# Designing a minibinder against archaeal prefoldin subunit alpha

The binder covers a patch of archaeal prefoldin subunit alpha made up of a helix face, the loop that follows it and neighbouring strands. This surface mixes nonpolar side chains with charged ones and offers backbone groups for hydrogen bonding.

Target sequence: MTQDEKVDQIVYSMELIRQQLEEIEGQIQSLAVILQDLAATTDFLRNISRIEGDSLIPIGRGLYIEGEVKNKDRVVVNIGSNAYKKATIKDAISILEERKNDAAKALDSSRKSESDLQQRYAQLEDYLNRVYKK

Starting binder, 79 residues: MKKPTLTMVSFPSPALNGAITISMDTETGELTVTVKRGDKKEEVEMTMEQVEEFLRKYAEGAEVIIDFLRRKLEKVKAR

Here is the predicted structure of the unmutated complex.
Amino acid sequence: MTQDEKVDQIVYSMELIRQQLEEIEGQIQSLAVILQDLAATTDFLRNISRIEGDSLIPIGRGLYIEGEVKNKDRVVVNIGSNAYKKATIKDAISILEERKNDAAKALDSSRKSESDLQQRYAQLEDYLNRVYKK
Amino acid sequence: MKKPTLTMVSFPSPALNGAITISMDTETGELTVTVKRGDKKEEVEMTMEQVEEFLRKYAEGAEVIIDFLRRKLEKVKAR
Repeated sequence: MTQDEKVDQIVYSMELIRQQLEEIEGQIQSLAVILQDLAATTDFLRNISRIEGDSLIPIGRGLYIEGEVKNKDRVVVNIGSNAYKKATIKDAISILEERKNDAAKALDSSRKSESDLQQRYAQLEDYLNRVYKK
Repeated sequence: MKKPTLTMVSFPSPALNGAITISMDTETGELTVTVKRGDKKEEVEMTMEQVEEFLRKYAEGAEVIIDFLRRKLEKVKAR
């Protein structure tokens, strides 16, 4: 294998790593949003019994509506596969905490993969720099 | 003795990488801002003016939340 062919292989590998890094960064951002949402929802539910009268309720897409929560004992929660159940507040919090833990683990795993790919990219870049120094 | 009842709003904040909760004591109008990031929680008492400035900086839809809180604070003062 010639030096030119070896350089072409390295450049190709670097381009693949760059694409993988873009995908991982998107996944990291998505998981961060999920974690922020879960934290806010859990805080609301933990305090739901103390909330008096009107609340400002998010209805999606940055929209809010004023409303009084009539049922402070149960919520409808998505339990997977487009299935929903009426859960107690305690059970709903437990479900959300499990989802928080799962998302946090996925985020940690994604950040480790990102770090590993960044190190591989830097190693290949350093090799190309040494090849061209002469 | 009962714990005071609250007017409360909770929402995600991308700018803080966490969640913000604004609570108001329905008897006194006292405002508390709570920021939760992972396992860490910070609570700070703020004036309404400070809450407004905080929300404009860190909340999506800040003016809707501010208007809601102002109206509830006026109810407390009218009692």

Nothing here comes from a binding measurement; every structure and effect is predicted. Each trial makes its replacements in the best design so far and is compared with that design.

## 1. L6->I

Binder L6, in the first strand, forms backbone hydrogen bonds with target R50 and E52 and rests against R50. What effect does L6->I have on binding?

A favourable one: predicted binding improves, and the replacement is carried forward. I6 keeps those contacts and also reaches target I51, while binder M8 gains contact with target D43. Isoleucine branches next to the backbone and suits strands, so it may steady the pairing while improving the nonpolar fit.

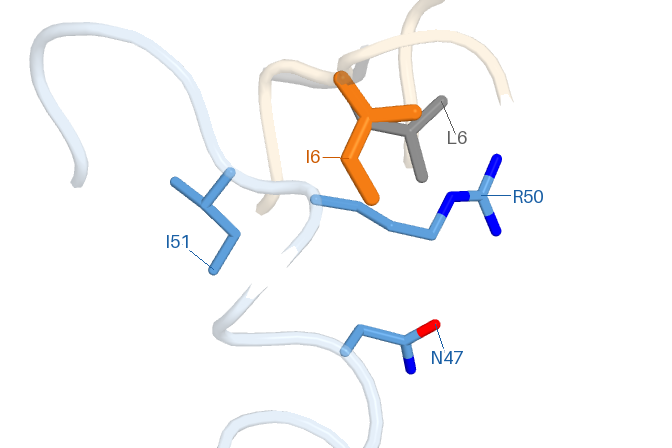
L6->I with target N47, R50 and I51, showing the old side chain in gray, the new one in orange and target residues in blue. These views use one predicted model apiece and draw its polar contacts as dashes; the text follows the consensus of the predictions, so the two can differ.

## 2. K36->G/F68->Q

Binder K36, in the third strand, forms a salt bridge with target D43 near the like-charged R46. Binder F68, in the second helix, lies against target D54, S55, L56 and E66. Could K36->G/F68->Q give a tighter hold?

No, the predicted hold is far looser, and both replacements are dropped. The binder cannot be placed reliably on the target. Losing a charge pair and a broad aromatic contact together probably removes too much support, though their shares are unknown.

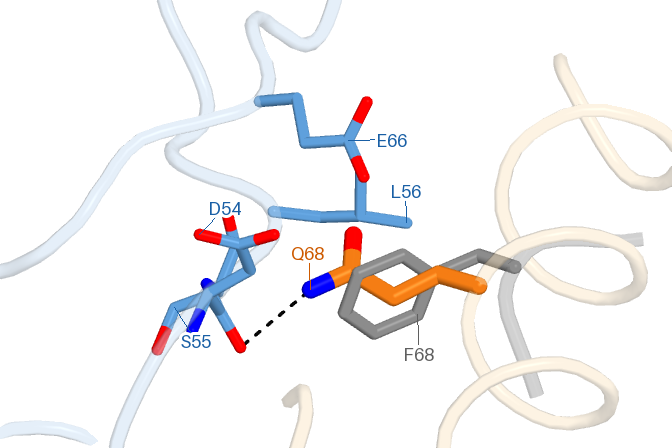
F68->Q with target D54, S55, L56 and E66.

## 3. R71->E

Binder R71, in the second helix, forms a salt bridge with target E66. Is binding weaker or stronger with R71->E?

Weaker, by prediction, so R71 stays. E71 puts a negative charge beside target E66, which probably turns attraction into repulsion.

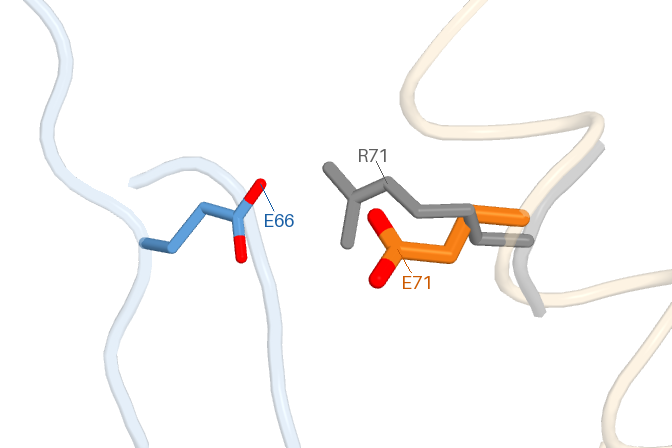
R71->E beside target E66.

## 4. T7->S

Binder T7, in the first strand, only grazes target E52 and D54. How does T7->S affect binding?

The effect is neutral: predicted binding is about the same, and T7 stays. S7 brushes the same residues and target S55. Elsewhere, binder M8 loses contact with target D43, and binder T26 loses its hydrogen bond to target E52. Threonine's extra methyl group seems to matter little in this setting.

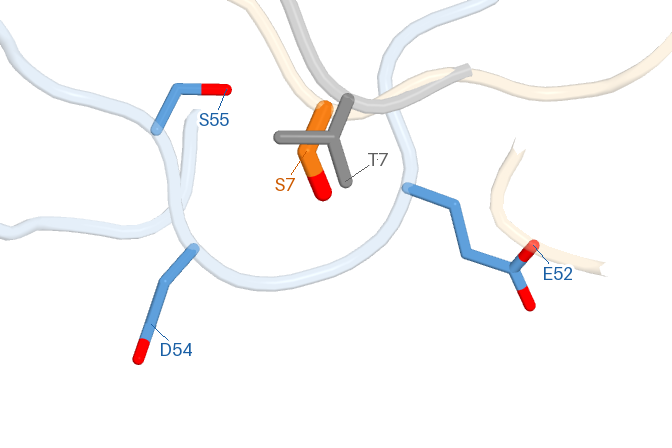
T7->S with target E52, D54 and S55.

## 5. M8->L

Binder M8, in the first strand, nestles against target D43, N47 and I51. Could M8->L tighten the hold?

No, the computed hold is much looser, and M8 is retained. No dependable bound arrangement emerges. Both side chains are nonpolar, so shape is the likely problem: forked leucine may not fit where slender, flexible methionine does.

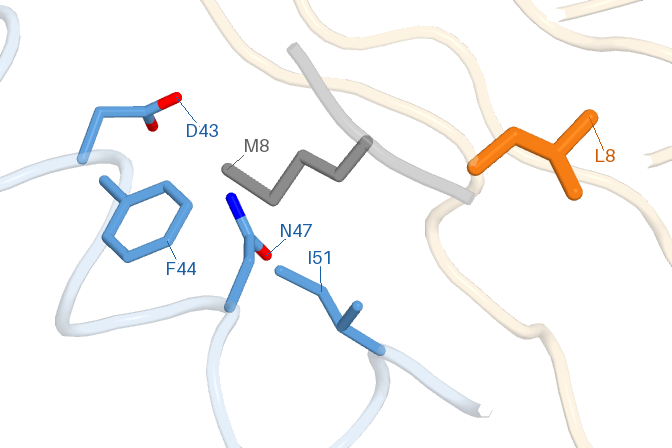
M8->L among target D43, F44, N47 and I51.

## 6. V9->L

Binder V9, in the first strand, touches target L56. Weaker or stronger: the binder with V9->L?

Predicted binding is weaker, so V9 stays. L9 still touches target L56, and the contacts do not explain the loss. Valine's greater preference for strands is one possible reason.

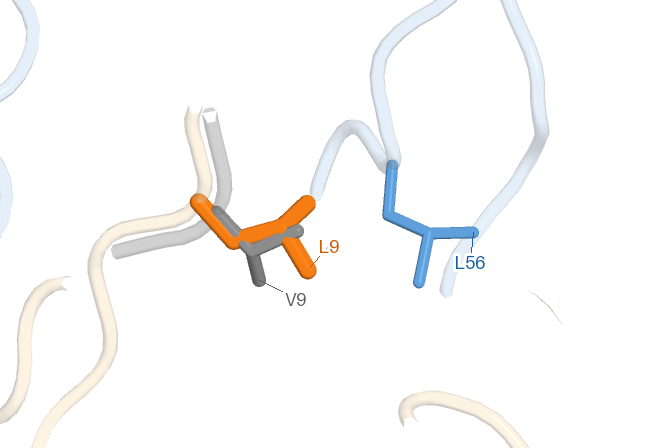
V9->L beside target L56.

## 7. P4->Y/R71->L

Binder P4, in the opening loop, hydrogen bonds through its backbone to target R50, while binder R71 pairs with target E66. What does P4->Y/R71->L do to binding?

The effect is unfavourable: predicted binding suffers, and neither replacement is kept. Y4 leans on target R50 without the hydrogen bond, and L71 has no lasting contact with the target. Binder K3 loses contact with target R50, although binder F11 gains target Y64. The lost polar interactions plausibly outweigh the new packing, but neither replacement can be singled out.

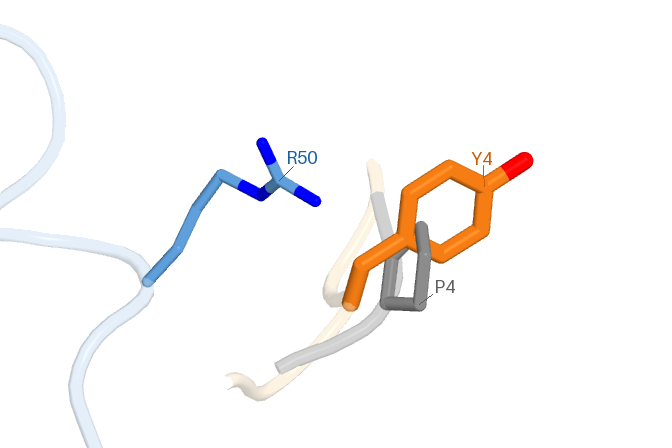
P4->Y beside target R50.

## 8. I6->E

Binder I6 pairs its backbone with target R50 and E52 and packs against R50 and I51. Could I6->E give a firmer grip?

No, the modelled grip is far looser, and I6 stays. The binder's position becomes uncertain. Although glutamate might attract target R50, putting a charge against nonpolar target I51 is probably costly and may unsettle the backbone pairing.

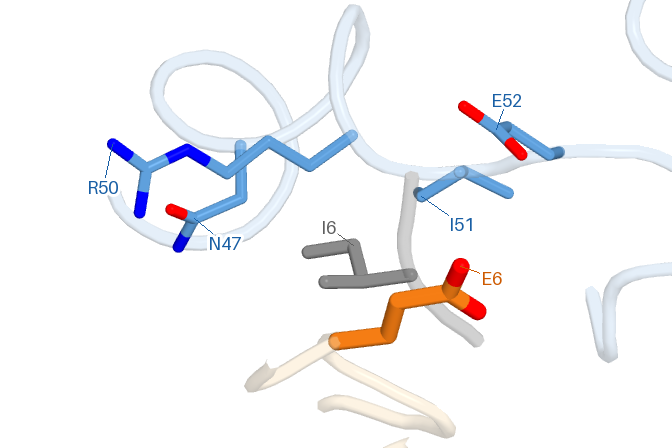
I6->E with target N47, R50, I51 and E52.

## 9. P12->I/F68->Y

Binder P12, in the first strand, sits against target Q36 and D37, and binder F68 covers target D54, S55, L56 and E66. Is binding weaker or stronger with P12->I/F68->Y?

It is predicted to be weaker, and the pair is set aside. I12 keeps proline's partners. Y68 hydrogen bonds to the backbone of target D54 and still covers S55, L56 and E66. Binder T26 gains packing with target E52, but binder V9 and S10 lose target L56 and A40, respectively. This suggests a shift of the first strand, which either replacement could cause.

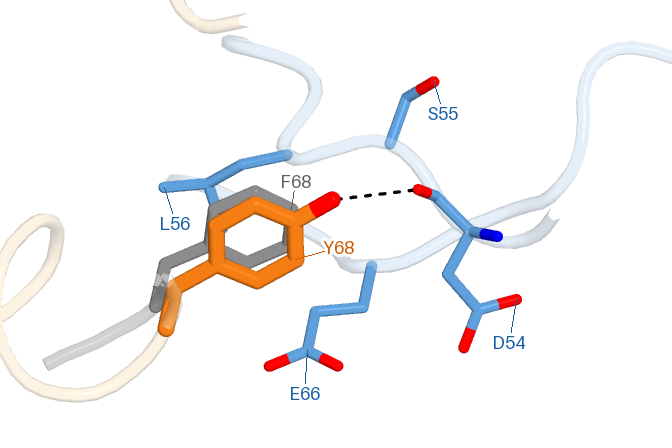
F68->Y with target D54, S55, L56 and E66.

## 10. K3->Y/M8->T

Binder K3, in the opening loop, lies along target R50, and binder M8 contacts target D43, N47 and I51. What is the effect of K3->Y/M8->T?

Unfavourable: computed binding declines, so K3 and M8 remain. Y3 only skims target R50, and T8 retains just target I51. Binder I6 loses target I51, while binder S10 gains target F44. Threonine is probably too short to fill methionine's space, though the loop replacement may also contribute.

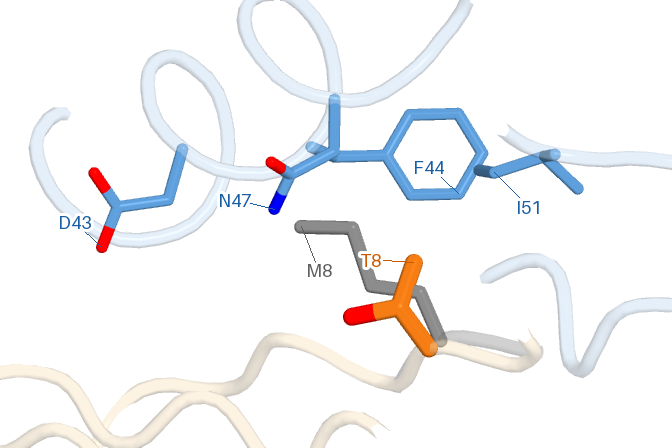
M8->T among target D43, F44, N47 and I51.

## 11. T26->S

Binder T26, in a loop, hydrogen bonds to target E52. Could T26->S give a tighter hold?

No, the predicted hold stays similar, and T26 is kept. S26 makes the same hydrogen bond, suggesting that the hydroxyl group they share is sufficient. A salt bridge appears between binder R79 and target E52 without evident benefit.

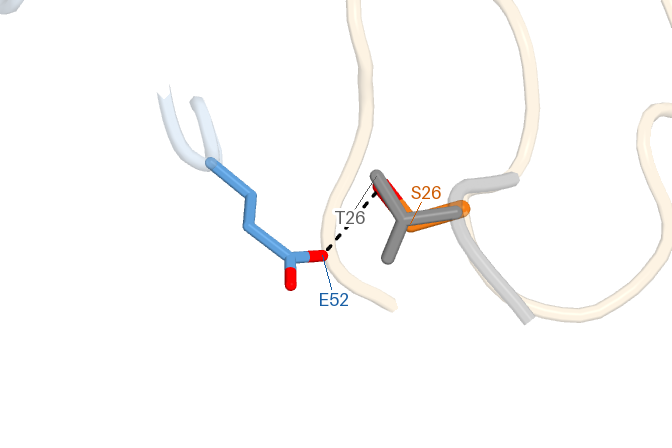
T26->S beside target E52.

## 12. T5->K/T7->S

Binder T5, just before the first strand, touches and hydrogen bonds to target E52, while binder T7 lightly brushes target E52 and D54. Weaker or stronger: the binder with T5->K/T7->S?

Stronger, by prediction, and both replacements are carried forward. K5 hydrogen bonds to the backbone of target S49 and lies against R50 and E52. S7 hydrogen bonds to the backbone of target D54. The backbone of binder M8 now bonds to target S55 and to the backbone of L56, and binder V9 reaches target Y64. Binder I6 loses target I51, and M8 loses target D43.

More extensive strand pairing is the likely benefit. Since T7->S alone is neutral in trial 4, the gain seems to need K5, either by itself or together with S7.

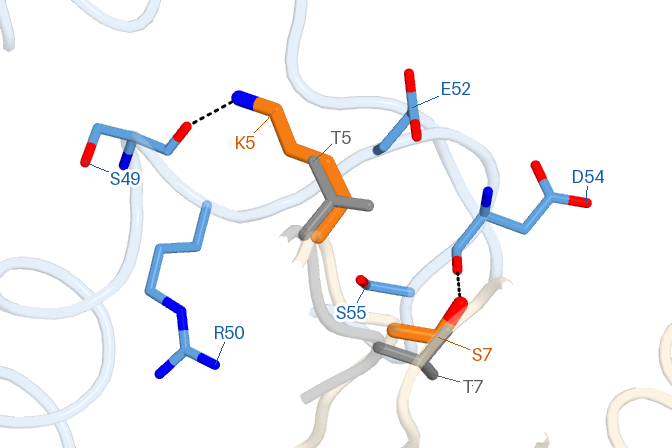
T5->K/T7->S with target S49, R50, E52, D54 and S55.

## 13. K36->R

Binder K36 packs against target D43 and forms a salt bridge with it, close to positively charged target R46. How does K36->R affect binding?

Favourably: predicted binding improves, and R36 joins the best design so far. It has the same partners as lysine. Elsewhere, binder I6 gains target N47 and binder I65 loses target L56. These contacts do not clearly explain the gain, but arginine's broad, flat charged group may meet the aspartate with better geometry.

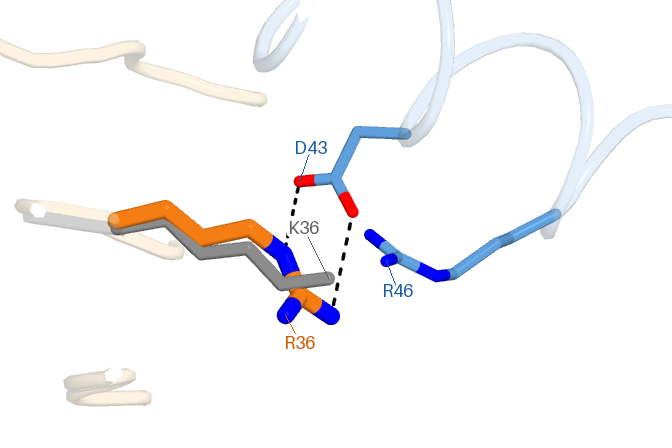
K36->R with target D43 and R46.

## 14. M8->L/K72->Q

Binder M8 now fits against target F44, N47 and I51, with its backbone bonded to S55 and L56. Binder K72, in the second helix, hardly reaches target D54. Could M8->L/K72->Q strengthen the hold?

No, a far looser hold is predicted, and both replacements are discarded. There is no reliable complex to inspect. Leucine is the likelier cause, given trial 5 and the marginal contact of K72.

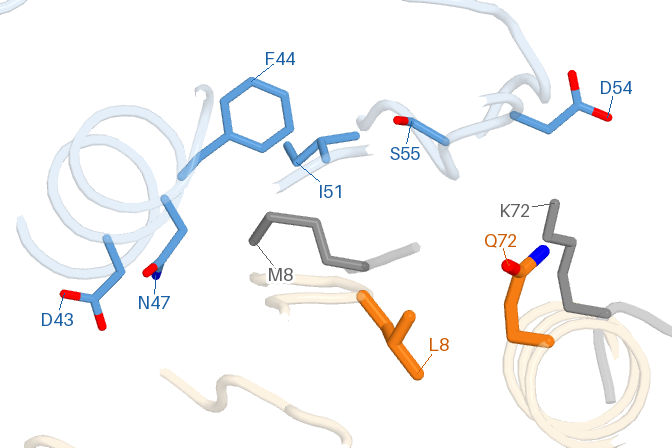
M8->L/K72->Q with target D43, F44, N47, I51, D54 and S55.

## 15. M8->L

Binder M8 links target F44, N47 and I51 with the target strand at S55 and L56, a different setting from trial 5. Is binding weaker or stronger with M8->L alone?

Much weaker in the prediction, so M8 stays. Again the binder has no trustworthy placement. Leucine is enough to cause a large loss without K72->Q, and the added strand pairing apparently cannot make up for its shape.

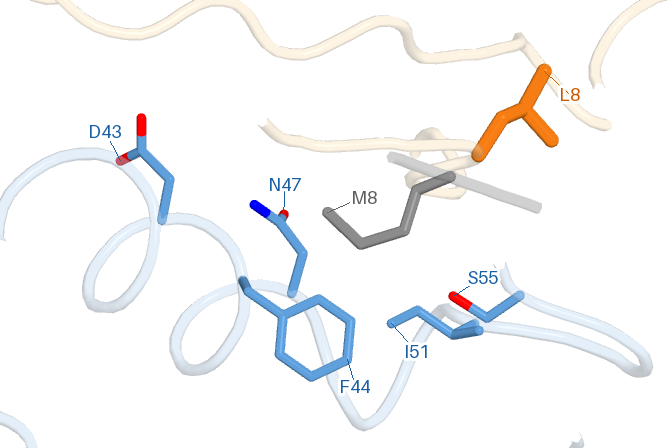
M8->L with target D43, F44, N47, I51 and S55.

## 16. K3->W

Binder K3 rests against target R50. What effect does K3->W have on binding?

An unfavourable one: modelled binding suffers, and K3 remains. W3 also rests against target R50, and binder K72 gains a salt bridge with target D54, so the contacts leave the decline unexplained. A bulky aromatic group may suit this loop less well than flexible lysine, which would also fit trial 10.

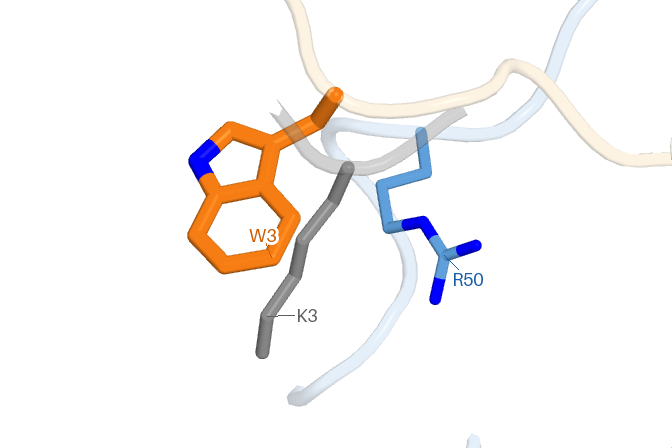
K3->W beside target R50.

## 17. P12->I

Binder P12 now packs against target Q36. Could P12->I alone give a tighter hold?

No, the expected hold is far looser, and P12 stays. I12 still touches target Q36, but binder I6 loses target N47, and the hydrogen bonds from binder S7 to target D54 and from binder M8 to target S55 disappear. New packing of M8 against target D43, and of binder V64 and I65 against target L56, does not compensate. Proline's ring may hold the strand in a shape that supports distant contacts, consistent with the disturbance in trial 9.

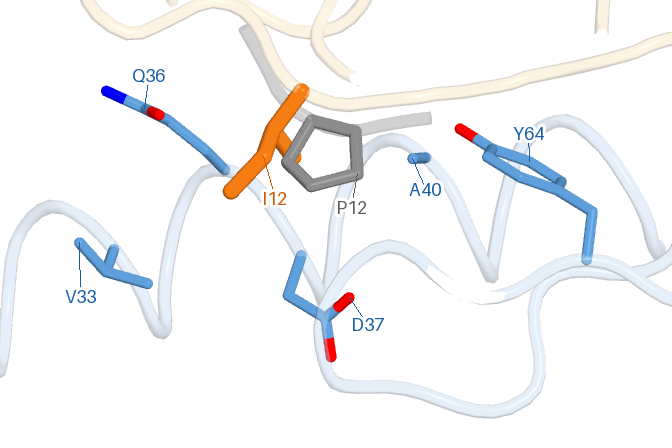
P12->I with target V33, Q36, D37, A40 and Y64.

## 18. M8->L/A15->K

Binder M8 contacts target F44, N47, I51, S55 and L56, whereas binder A15 sits in a loop with no consistent target partner. Weaker or stronger: the binder with M8->L/A15->K?

Predicted binding is far weaker, and neither replacement is adopted. The bound arrangement is uncertain, as in every trial with L8. Leucine probably accounts for the loss, and K15 does not rescue it.

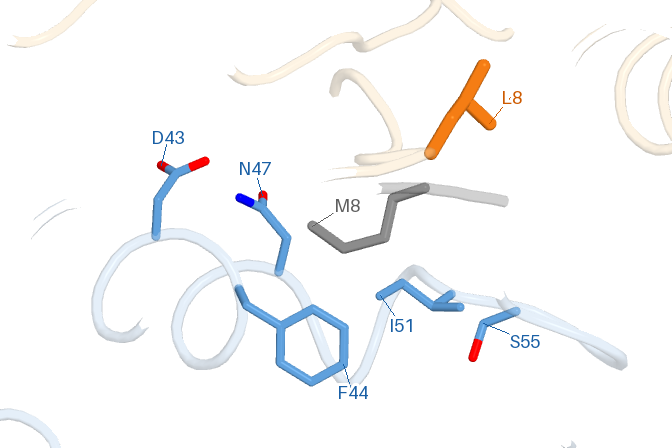
M8->L among target D43, F44, N47, I51 and S55.

## The resulting design

The overall best design comes from trial 13 and carries T5->K/L6->I/T7->S/K36->R. Its predicted binding is far better than that of the starting binder, and its interface is modelled with confidence.

Final sequence: MKKPKISMVSFPSPALNGAITISMDTETGELTVTVRRGDKKEEVEMTMEQVEEFLRKYAEGAEVIIDFLRRKLEKVKAR

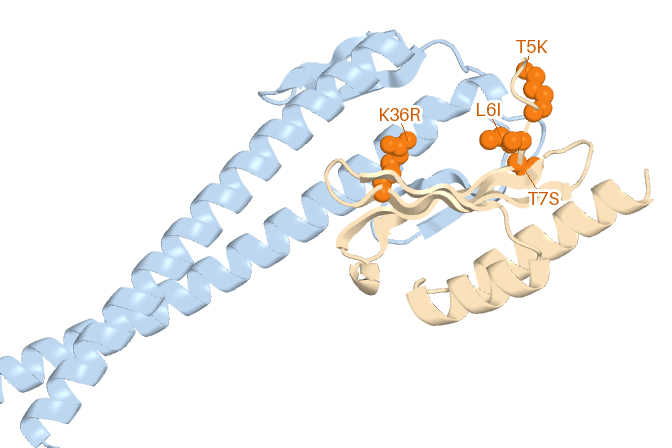
The whole final complex, with the target in pale blue, the binder in pale orange and side chains that differ from the start as orange spheres.

## What this target wants from a binder

The predictions favour a binder strand whose backbone pairs with target R50, E52 and L56. Along this stretch they favour lysine at binder position 5 together with serine at 7, nonpolar isoleucine at 6, and flexible methionine at 8 against target F44, N47 and I51. Compact valine suits position 9, beside target L56 and Y64, and rigid proline suits position 12, beside target Q36.

Around the strand, they favour positive side chains facing the target's acids: arginine at binder position 36 for target D43, and at 71 for target E66. Either threonine or serine at binder position 26 serves target E52. Binder F68 provides an aromatic face over target L56 and its neighbours, though its contribution is never isolated.

The predictions argue most strongly against leucine at binder position 8, glutamate at 6, isoleucine at 12, and the combination of glycine at 36 with glutamine at 68. They also disfavour an acid at 71, leucine at 9 and tryptophan at 3. Even a replacement that preserves nonpolar character can sharply reduce predicted binding here, so side-chain shape deserves as much attention as chemistry.